Designing a minibinder against a Citrobacter glycosyltransferase

Target sequence (possibly one domain of the enzyme): MNIDFQKLVIQKHVIDSSTHEKSKKLSVAYGVDRNFLFGSGISMTSVLVNNPDIDIHFYIVTDYIDDDYLKSVKRLTQMYSTTVTVLVFDGFVE

Starting binder, 63 residues: QSGFFVVIFDKDGEDPIVPIIQLDRKNGLSKEYVKKIVKFVMKEAGADNETLYKAIEEAIDKQ

Backbone model:
Amino acid sequence: MNIDFQKLVIQKHVIDSSTHEKSKKLSVAYGVDRNFLFGSGISMTSVLVNNPDIDIHFYIVTDYIDDDYLKSVKRLTQMYSTTVTVLVFDGFVE
Amino acid sequence: QSGFFVVIFDKDGEDPIVPIIQLDRKNGLSKEYVKKIVKFVMKEAGADNETLYKAIEEAIDKQ
Repeated sequence: MNIDFQKLVIQKHVIDSSTHEKSKKLSVAYGVDRNFLFGSGISMTSVLVNNPDIDIHFYIVTDYIDDDYLKSVKRLTQMYSTTVTVLVFDGFVE
Repeated sequence: QSGFFVVIFDKDGEDPIVPIIQLDRKNGLSKEYVKKIVKFVMKEAGADNETLYKAIEEAIDKQ
């Protein structure tokens, strides 16, 4: 089965509060569904608390989103000067 | 139980880390599907190089 992920992405939210001043950079991708969405926030916070000198860009790949999650992510990016991109796609593969 | 994954990478080609993959074959989340998702994310991150793609694929396969 050939899947064009660009056509499956139905929402993209770039939430960027990074100052972009840190020299060490890292990307962290999470694949989560609705059940693990809250856990992704806990994990991102843990990564940020333990790595204050790295400019981290998180990518949340999910098939579910709500405004409370986006609000929480915005608060997290502001607190730690980081970037989160949320990619919402239309379900899992058939 | 739905599937879950985490991939950590540097766009400049350092060794990637895949600390966790929990697969959910009922919902189509397989290692091959995770590789496709991660390849898309890497393009979004500006990390579009074959050496890094291969390293990530190998790390996923070791899970």

All structures and changes in binding described here are computed, not measured.

Round 1. The binder receives p.Val6Ile/p.Asp24Ala. Its Val6, in the first strand, rests on target Tyr30, while Asp24, in the second, has no lasting target contact. With these in place, predicted binding is weaker than for the starting design, which is kept. Ile6 still meets Tyr30; binder Ser2 gains a hydrogen bond to target Asn35, and binder Tyr33 loses target Val93. These small shifts offer no clear explanation.

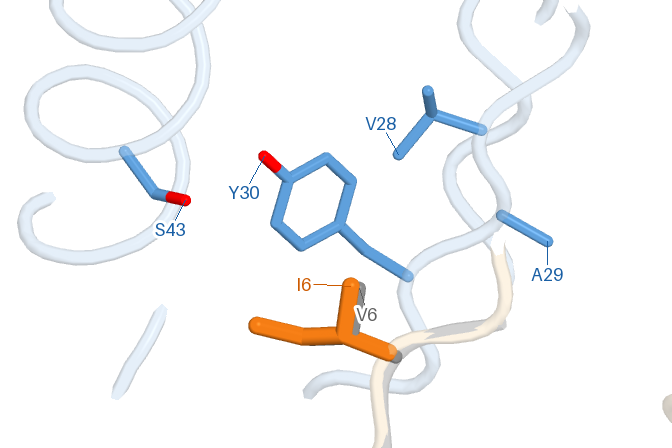
Close-up of p.Val6Ile near target Val28, Ala29 and Tyr30, with the old side chain gray, the new one orange and target residues blue. Only one of the repeated predictions is pictured each time, with dashes for its possible hydrogen bonds; a bond that most other predictions lack is treated as absent in the text.

Round 2. Next comes p.Ser2Asn/p.Pro19Leu/p.Tyr33Phe. Loop residue Ser2 hydrogen-bonds to target Asp33, Pro19 has no regular partner, and Tyr33, in the first helix, lies against target Phe5, Phe92 and Val93. Carrying these, the binder is greatly impaired in predicted binding. No reliable complex emerges. Losing the proline may loosen its loop, but that is conjecture.

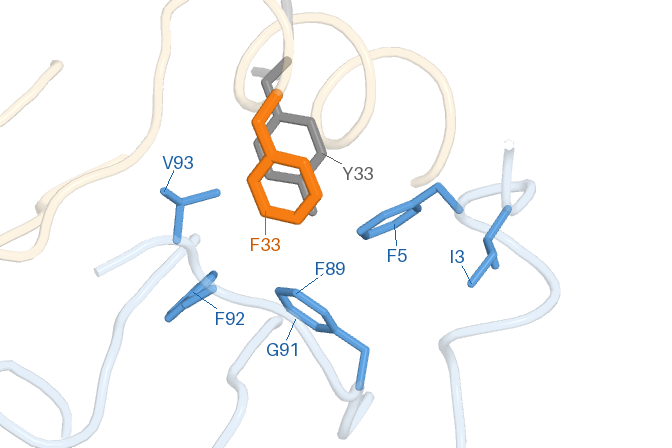
Close-up of p.Tyr33Phe near target Phe5, Phe92 and Val93.

Round 3. In p.Phe9Tyr/p.Glu14Lys, Phe9 pairs its backbone with target Ser27 and leans on it, while loop residue Glu14 has no stable contact. Against the best design so far, the predicted advantage lies heavily with the existing design. The variant's placement is uncertain, so the added hydroxyl and the reversed charge both remain suspects.

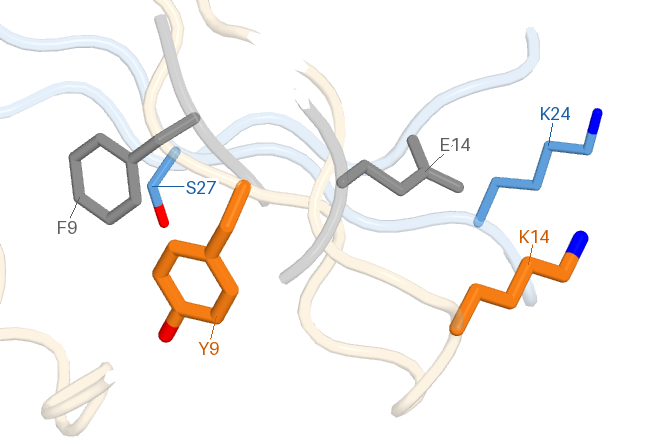
Close-up of p.Phe9Tyr/p.Glu14Lys near target Lys24 and Ser27.

Round 4. The set p.Glu14Gln/p.Phe40Thr/p.Ala45Met alters that loop and the first helix, where Phe40 covers target Phe5, Gln6, Val9 and Leu87, and Ala45 meets target Tyr59. In summary, it is a large predicted setback. No dependable binding arrangement appears. Threonine may be too small and polar for this mostly hydrophobic patch, and methionine may crowd Tyr59.

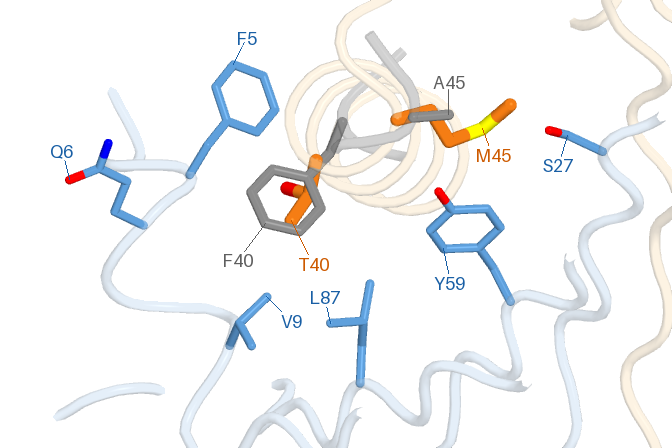
Close-up of p.Phe40Thr/p.Ala45Met near target Phe5, Val9, Tyr59 and Leu87.

Round 5. The substitutions p.Phe40Leu/p.Glu44Arg/p.Ala45Asn all fall in that helix. Between Phe40 on its hydrophobic patch and Ala45 on target Tyr59, Glu44 forms a salt bridge with target Lys12. Predicted binding goes down sharply. The complex is too uncertain to read, but arginine would replace attraction to Lys12 with repulsion, a plausible contributor.

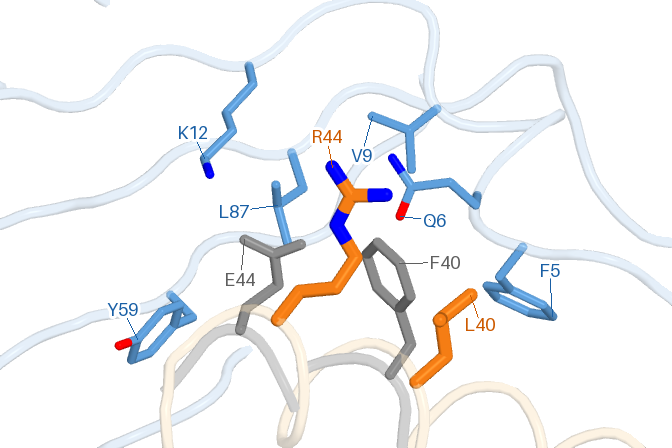
Close-up of p.Phe40Leu/p.Glu44Arg, laid onto the earlier design's pose, near target Phe5, Val9, Lys12 and Leu87.

Round 6. In p.Phe4Met/p.Glu14Ala/p.Tyr33His, strand residue Phe4 touches target Tyr30, Val32 and Phe36, Glu14 has no regular partner, and Tyr33 touches target Phe5, Phe92 and Val93. With these in place, modelled binding is weaker than for the best design so far. Met4 keeps only Phe36, and His33 trades its partners for target Ile3. Both probably cover less hydrophobic surface than the large rings they replace.

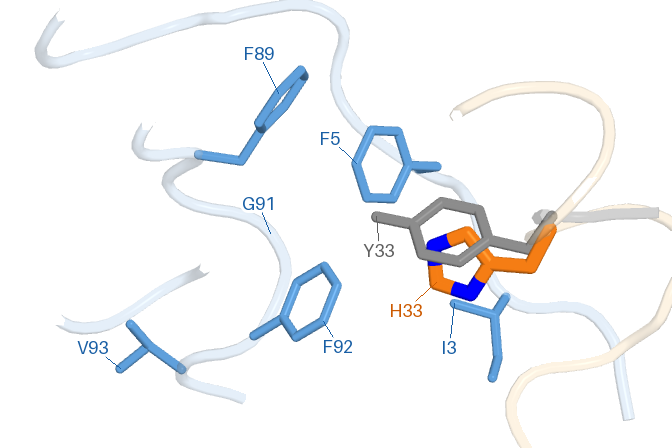
Close-up of p.Tyr33His near target Ile3, Phe5, Phe92 and Val93.

Round 7. The set p.Phe4Leu/p.Phe9Leu/p.Lys36Glu changes Phe4 on target Tyr30, Val32 and Phe36, Phe9 beside target Ser27, and helix residue Lys36 on target Phe5. Carrying it, the binder is severely impaired in predicted binding. It finds no convincing position. Losing both rings may undermine the strand that pairs with the target.

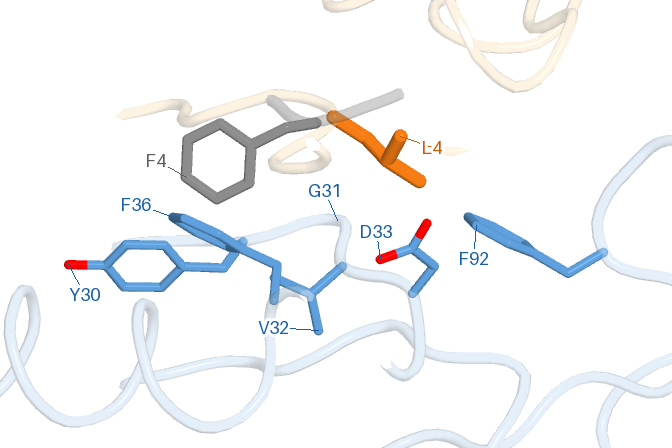
Close-up of p.Phe4Leu near target Tyr30, Val32 and Phe36.

Round 8. With p.Phe4Pro/p.Phe9Leu/p.Tyr33Phe, the same two strand residues change, along with Tyr33 against target Phe5, Phe92 and Val93. The predicted advantage goes to the best design so far, by a wide margin. No trustworthy complex results. Proline lacks a backbone NH and fits strands poorly, so it may disrupt the pairing.

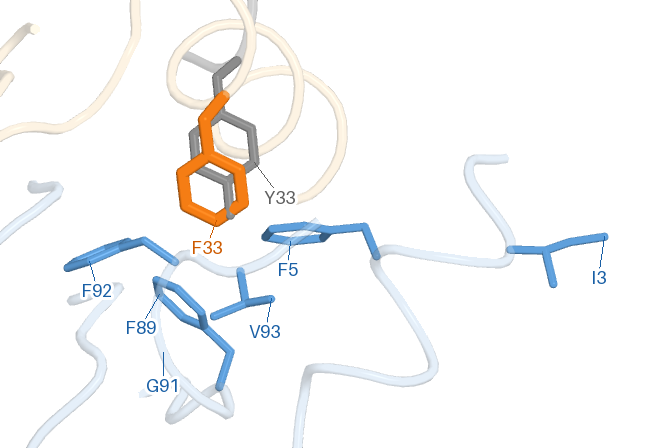
Close-up of p.Tyr33Phe near target Phe5, Phe92 and Val93.

Round 9. In p.Val6Ile/p.Ile20Tyr/p.Tyr33Phe, Val6 touches target Tyr30, second-strand Ile20 has no lasting target contact, and Tyr33 touches target Phe5, Phe92 and Val93. The result is a predicted improvement, and all three carry forward. Ile6 keeps Tyr30, Phe33 keeps both phenylalanines, and binder Ser2 adds target Asn35 and Phe36. Tyr20 makes no steady contact but might support the fold. The other two substitutions also appeared in losing variants, so credit cannot be assigned.

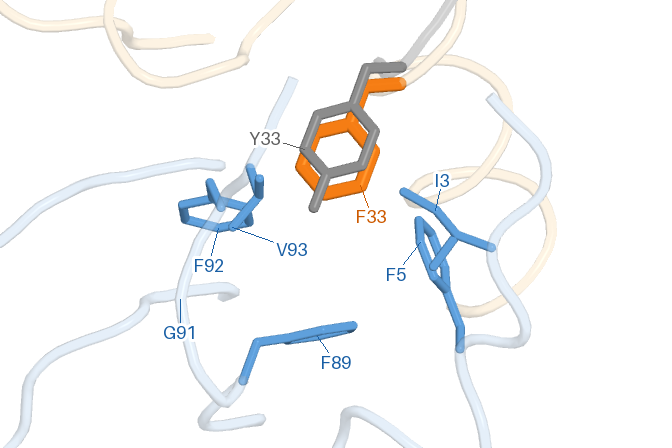
Close-up of p.Tyr33Phe near target Phe5, Phe92 and Val93.

Round 10. Next is p.Ser2Asn/p.Leu52Gln. Ser2 hydrogen-bonds to target Asp33 and Asn35 and touches Phe36; Leu52, in the second helix, has no regular target partner. Predicted binding goes down. Asn2 bonds to target Asp33 and Asp63 and touches Phe92, while binder Phe40 loses target Leu87. A polar glutamine may weaken the binder's own packing.

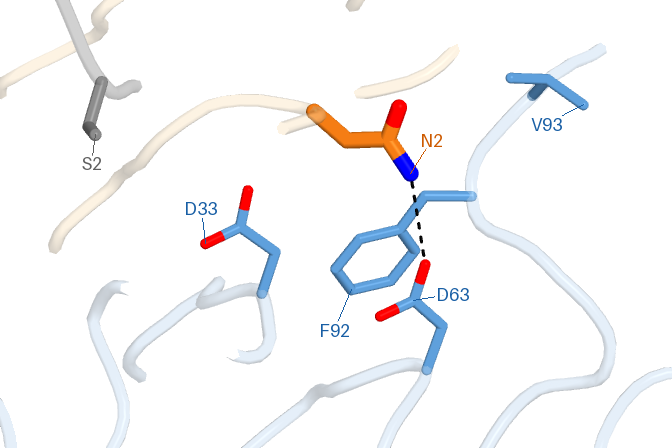
Close-up of p.Ser2Asn, with the old binder laid onto the new pose, near target Asp33, Asp63 and Phe92.

Round 11. The pair p.Phe4His/p.Ala45Trp replaces Phe4, on the patch around target Val32, and Ala45, against target Tyr59. With these in place, predicted binding is far weaker than for the best design so far. No credible complex forms in the model. Histidine may be too polar for its patch, or tryptophan too bulky for alanine's space.

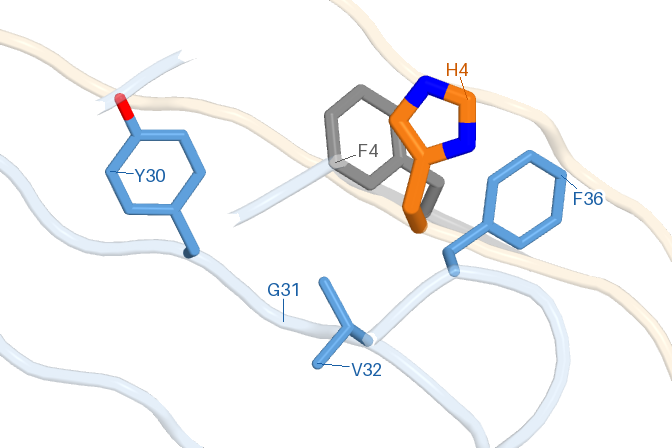
Close-up of p.Phe4His near target Tyr30, Val32 and Phe36.

Round 12. The set p.Gln1Ser/p.Ser2Asn/p.Asp15Lys changes loops. Gln1 and Asp15 currently lack stable contacts, while Ser2 engages target Asp33, Asn35 and Phe36. Carrying it, the binder is impaired in predicted binding. Ser1 grazes Asp33 and Asn35, Asn2 holds only Asp33, and target Leu26 passes from binder Ile8 to Ile17. The cause is unclear, though Lys15 might be unwelcome near the target's lysines.

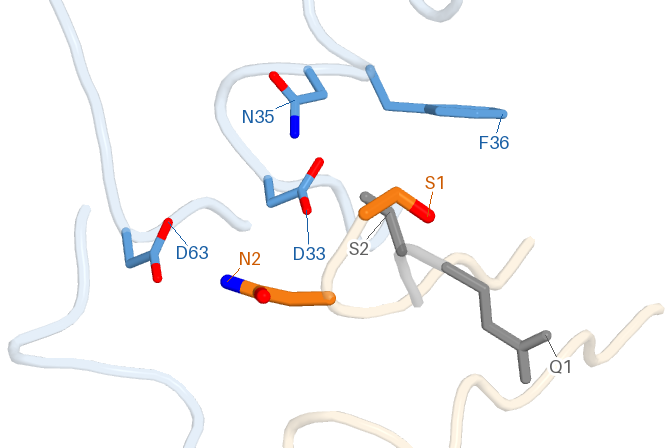
Close-up of p.Gln1Ser/p.Ser2Asn near target Asp33, Asn35 and Phe36.

Round 13. In p.Lys36Arg/p.Phe40Tyr/p.Glu44Lys, Lys36 touches target Phe5, Phe40 covers target Phe5, Gln6, Val9, Leu87 and Phe89, and Glu44 pairs with target Lys12. The comparison strongly favors the best design so far in predicted binding. Arg36 adds a hydrogen bond to the backbone of target Ile3, Tyr40 loses Phe89, and Lys44 sits close to Lys12. Charge repulsion is a likely cost, consistent with round 5.

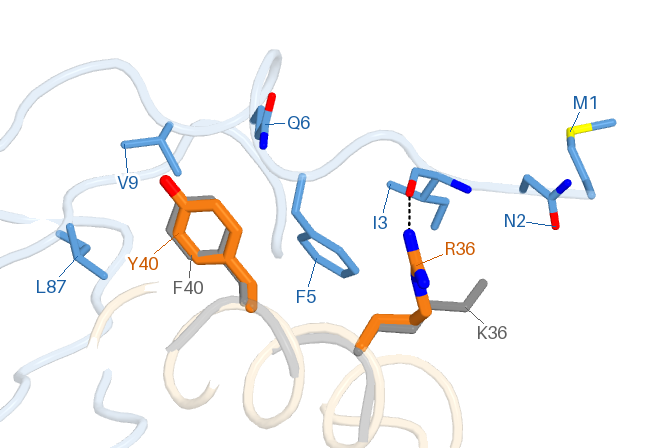
Close-up of p.Lys36Arg/p.Phe40Tyr near target Ile3, Phe5, Gln6 and Val9.

Round 14. In p.Val7Leu/p.Asn27Ser/p.Phe33Tyr, Val7 pairs its backbone with target Ala29, loop residue Asn27 brushes target Phe92 and Val93, and Phe33 rests on target Phe5 and Phe92. This is a predicted improvement, and the set is kept. Leu7 adds side-chain contact with Ala29, while Ser27 has no steady partner. The restored Tyr33 also reaches target Ile3, Val93 and Glu94, hydrogen-bonding to the Val93 backbone. Binder Phe4 leaves target Phe36 for Phe92 and a backbone bond with Gly31. Longer strand pairing and fuller packing plausibly outweigh binder Ser2's lost hydrogen bonds.

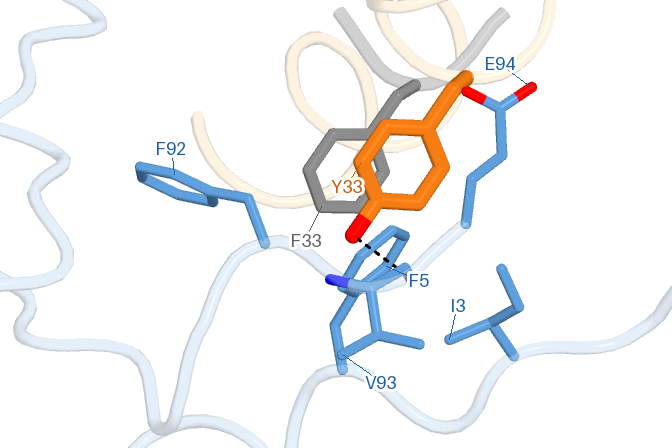
Close-up of p.Phe33Tyr near target Phe5, Phe92, Val93 and Glu94.

Round 15. The set p.Phe4Met/p.Leu7Phe/p.Leu29Ala alters Phe4 on target Gly31, Val32 and Phe92, Leu7 on target Ala29, and loop residue Leu29, which grazes target Phe92 and Glu94. Predicted binding falls steeply. Phe7 keeps Ala29, but Met4 retains only its backbone bond and binder Ala29 loses touch. Binder Asp15, Ser30 and Tyr33 lose their polar links to target Lys24, Glu94 and Val93, respectively. Thinner packing around Phe92 may loosen the interface.

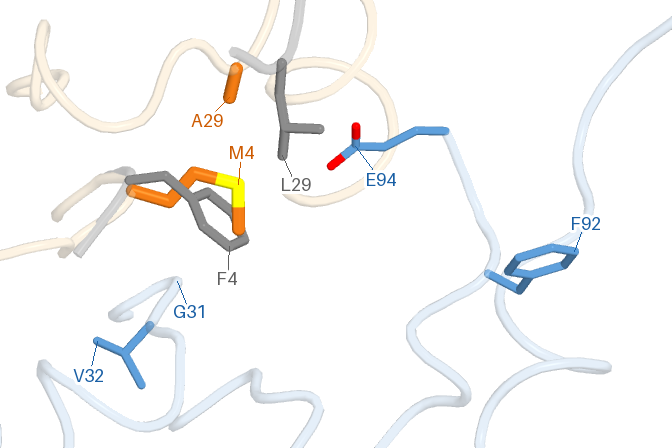
Close-up of p.Phe4Met/p.Leu29Ala near target Val32, Phe92 and Glu94.

Round 16. In p.Phe5His/p.Leu7Arg/p.Asp10Asn, binder Phe5 lies along target Ala29, Tyr30 and Gly31, Leu7 pairs with Ala29, and Asp10 skims target Lys25 and Leu26. With these in place, expected binding is much weaker than for the best design so far. The binder's position becomes uncertain. Burying polar or charged groups along this hydrophobic strand is probably costly.

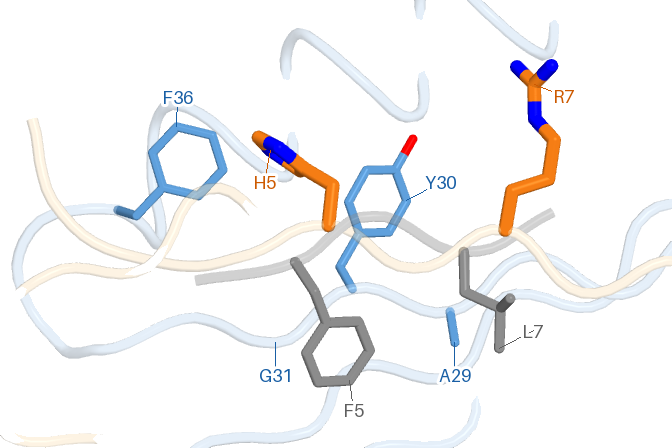
Close-up of p.Phe5His/p.Leu7Arg near target Ala29, Tyr30 and Gly31.

Round 17. The pair p.Ser2Asn/p.Gly3Met changes Ser2, now touching target Phe36, and Gly3, only lightly touching target Gly31, Val32 and Phe36. Carrying it, the binder is improved in predicted binding, and both substitutions stay. Asn2 hydrogen-bonds to target Asp33, including backbone to backbone, and Met3 settles on Val32 and Phe36. Since Asn2 previously appeared in losing variants, its value may depend on methionine filling the space beside it.

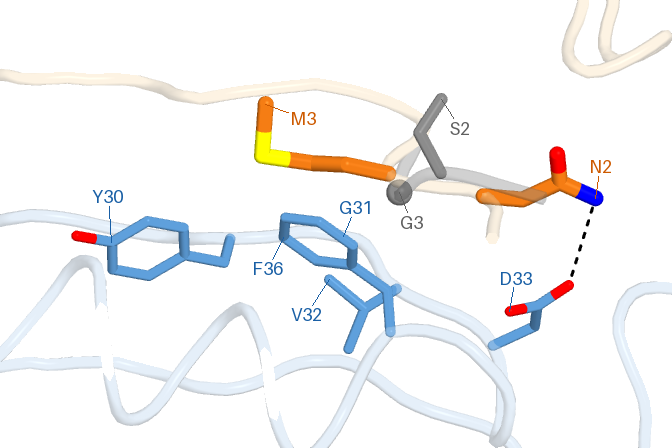
Close-up of p.Ser2Asn/p.Gly3Met near target Val32, Asp33 and Phe36.

Round 18. In p.Lys36Glu/p.Phe40Leu, Lys36 touches target Phe5, and Phe40 covers target Phe5, Gln6, Val9 and Phe89. The predicted advantage goes to the variant, which is carried forward. Glu36 keeps Phe5, and Leu40 keeps Gln6 and Phe89. Binder Ile37 exchanges target Phe92 for Val61 and Phe89, and binder Val41 gains target Ala29. The smaller leucine may let the helix settle closer. Both substitutions appeared in earlier losing sets, so context evidently matters.

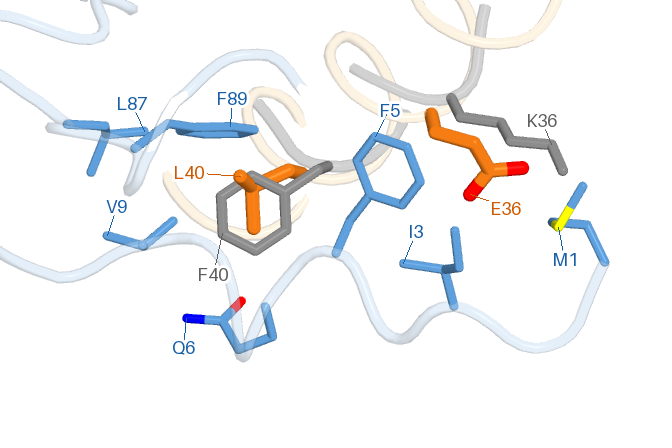
Close-up of p.Lys36Glu/p.Phe40Leu near target Phe5, Gln6 and Phe89.

Round 19. In p.Phe4Leu/p.Tyr33Gln/p.Glu36Asp, Phe4 touches target Gly31, Val32, Asp33 and Phe92, Tyr33 spans target Phe5, Phe92, Val93 and Glu94, and Glu36 touches Phe5. The result is a predicted setback. Leu4 loses Asp33, Asp36 keeps Phe5, and Gln33 retains Phe5 alone. Nearby, binder Asn2 and Ser30 lose backbone hydrogen bonds, and Met3 leaves target Val32. Removing the tyrosine ring likely contributes, echoing round 6.

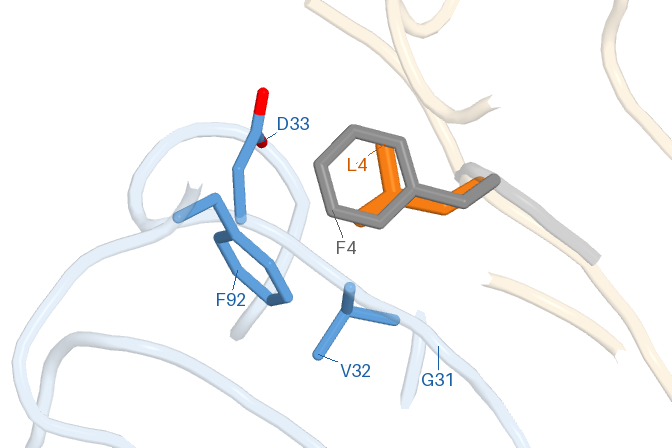
Close-up of p.Phe4Leu near target Gly31, Val32, Asp33 and Phe92.

The best design overall comes from round 18 and is predicted to bind far better than the start. It carries p.Ser2Asn/p.Gly3Met/p.Val6Ile/p.Val7Leu/p.Ile20Tyr/p.Asn27Ser/p.Lys36Glu/p.Phe40Leu.

Final sequence: QNMFFILIFDKDGEDPIVPYIQLDRKSGLSKEYVKEIVKLVMKEAGADNETLYKAIEEAIDKQ

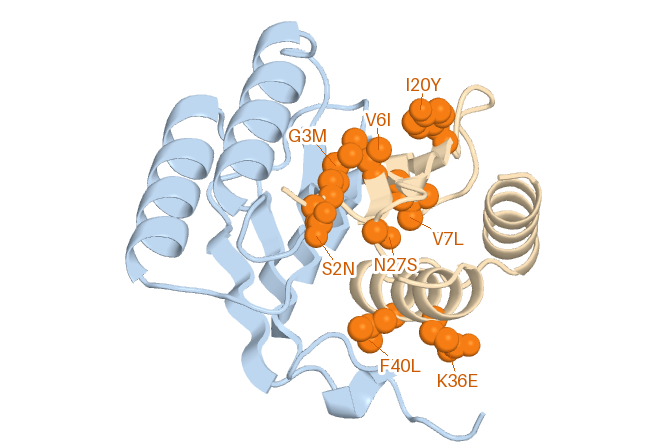
The whole final complex, with the target pale blue, the binder pale orange and side chains that differ from the start as orange spheres.

Because substitutions always came in groups, preferences at single positions are inferences. The predictions favor a hydrophobic binder strand, positions 4 to 9, whose backbone pairs with target Ser27, Ala29 and Gly31. They favor phenylalanine at 4, 5 and 9, aliphatic side chains at 6 to 8, and Asn2 with Met3 against target Asp33, Val32 and Phe36.

On the binder's first helix, they favor a large aromatic at 33, with tyrosine able to cover target Phe92 and hydrogen-bond to the Val93 backbone. They also favor hydrophobic residues at 37, 40 and 41, with Leu40 accompanied by Glu36, an acidic residue at 44 facing target Lys12, and a small alanine at 45 against target Tyr59. Changes to avoid, on this computed evidence, are proline or polar side chains in the pairing strand, loss of the rings at 4 or 33, positive charge at 44, and larger residues at 45.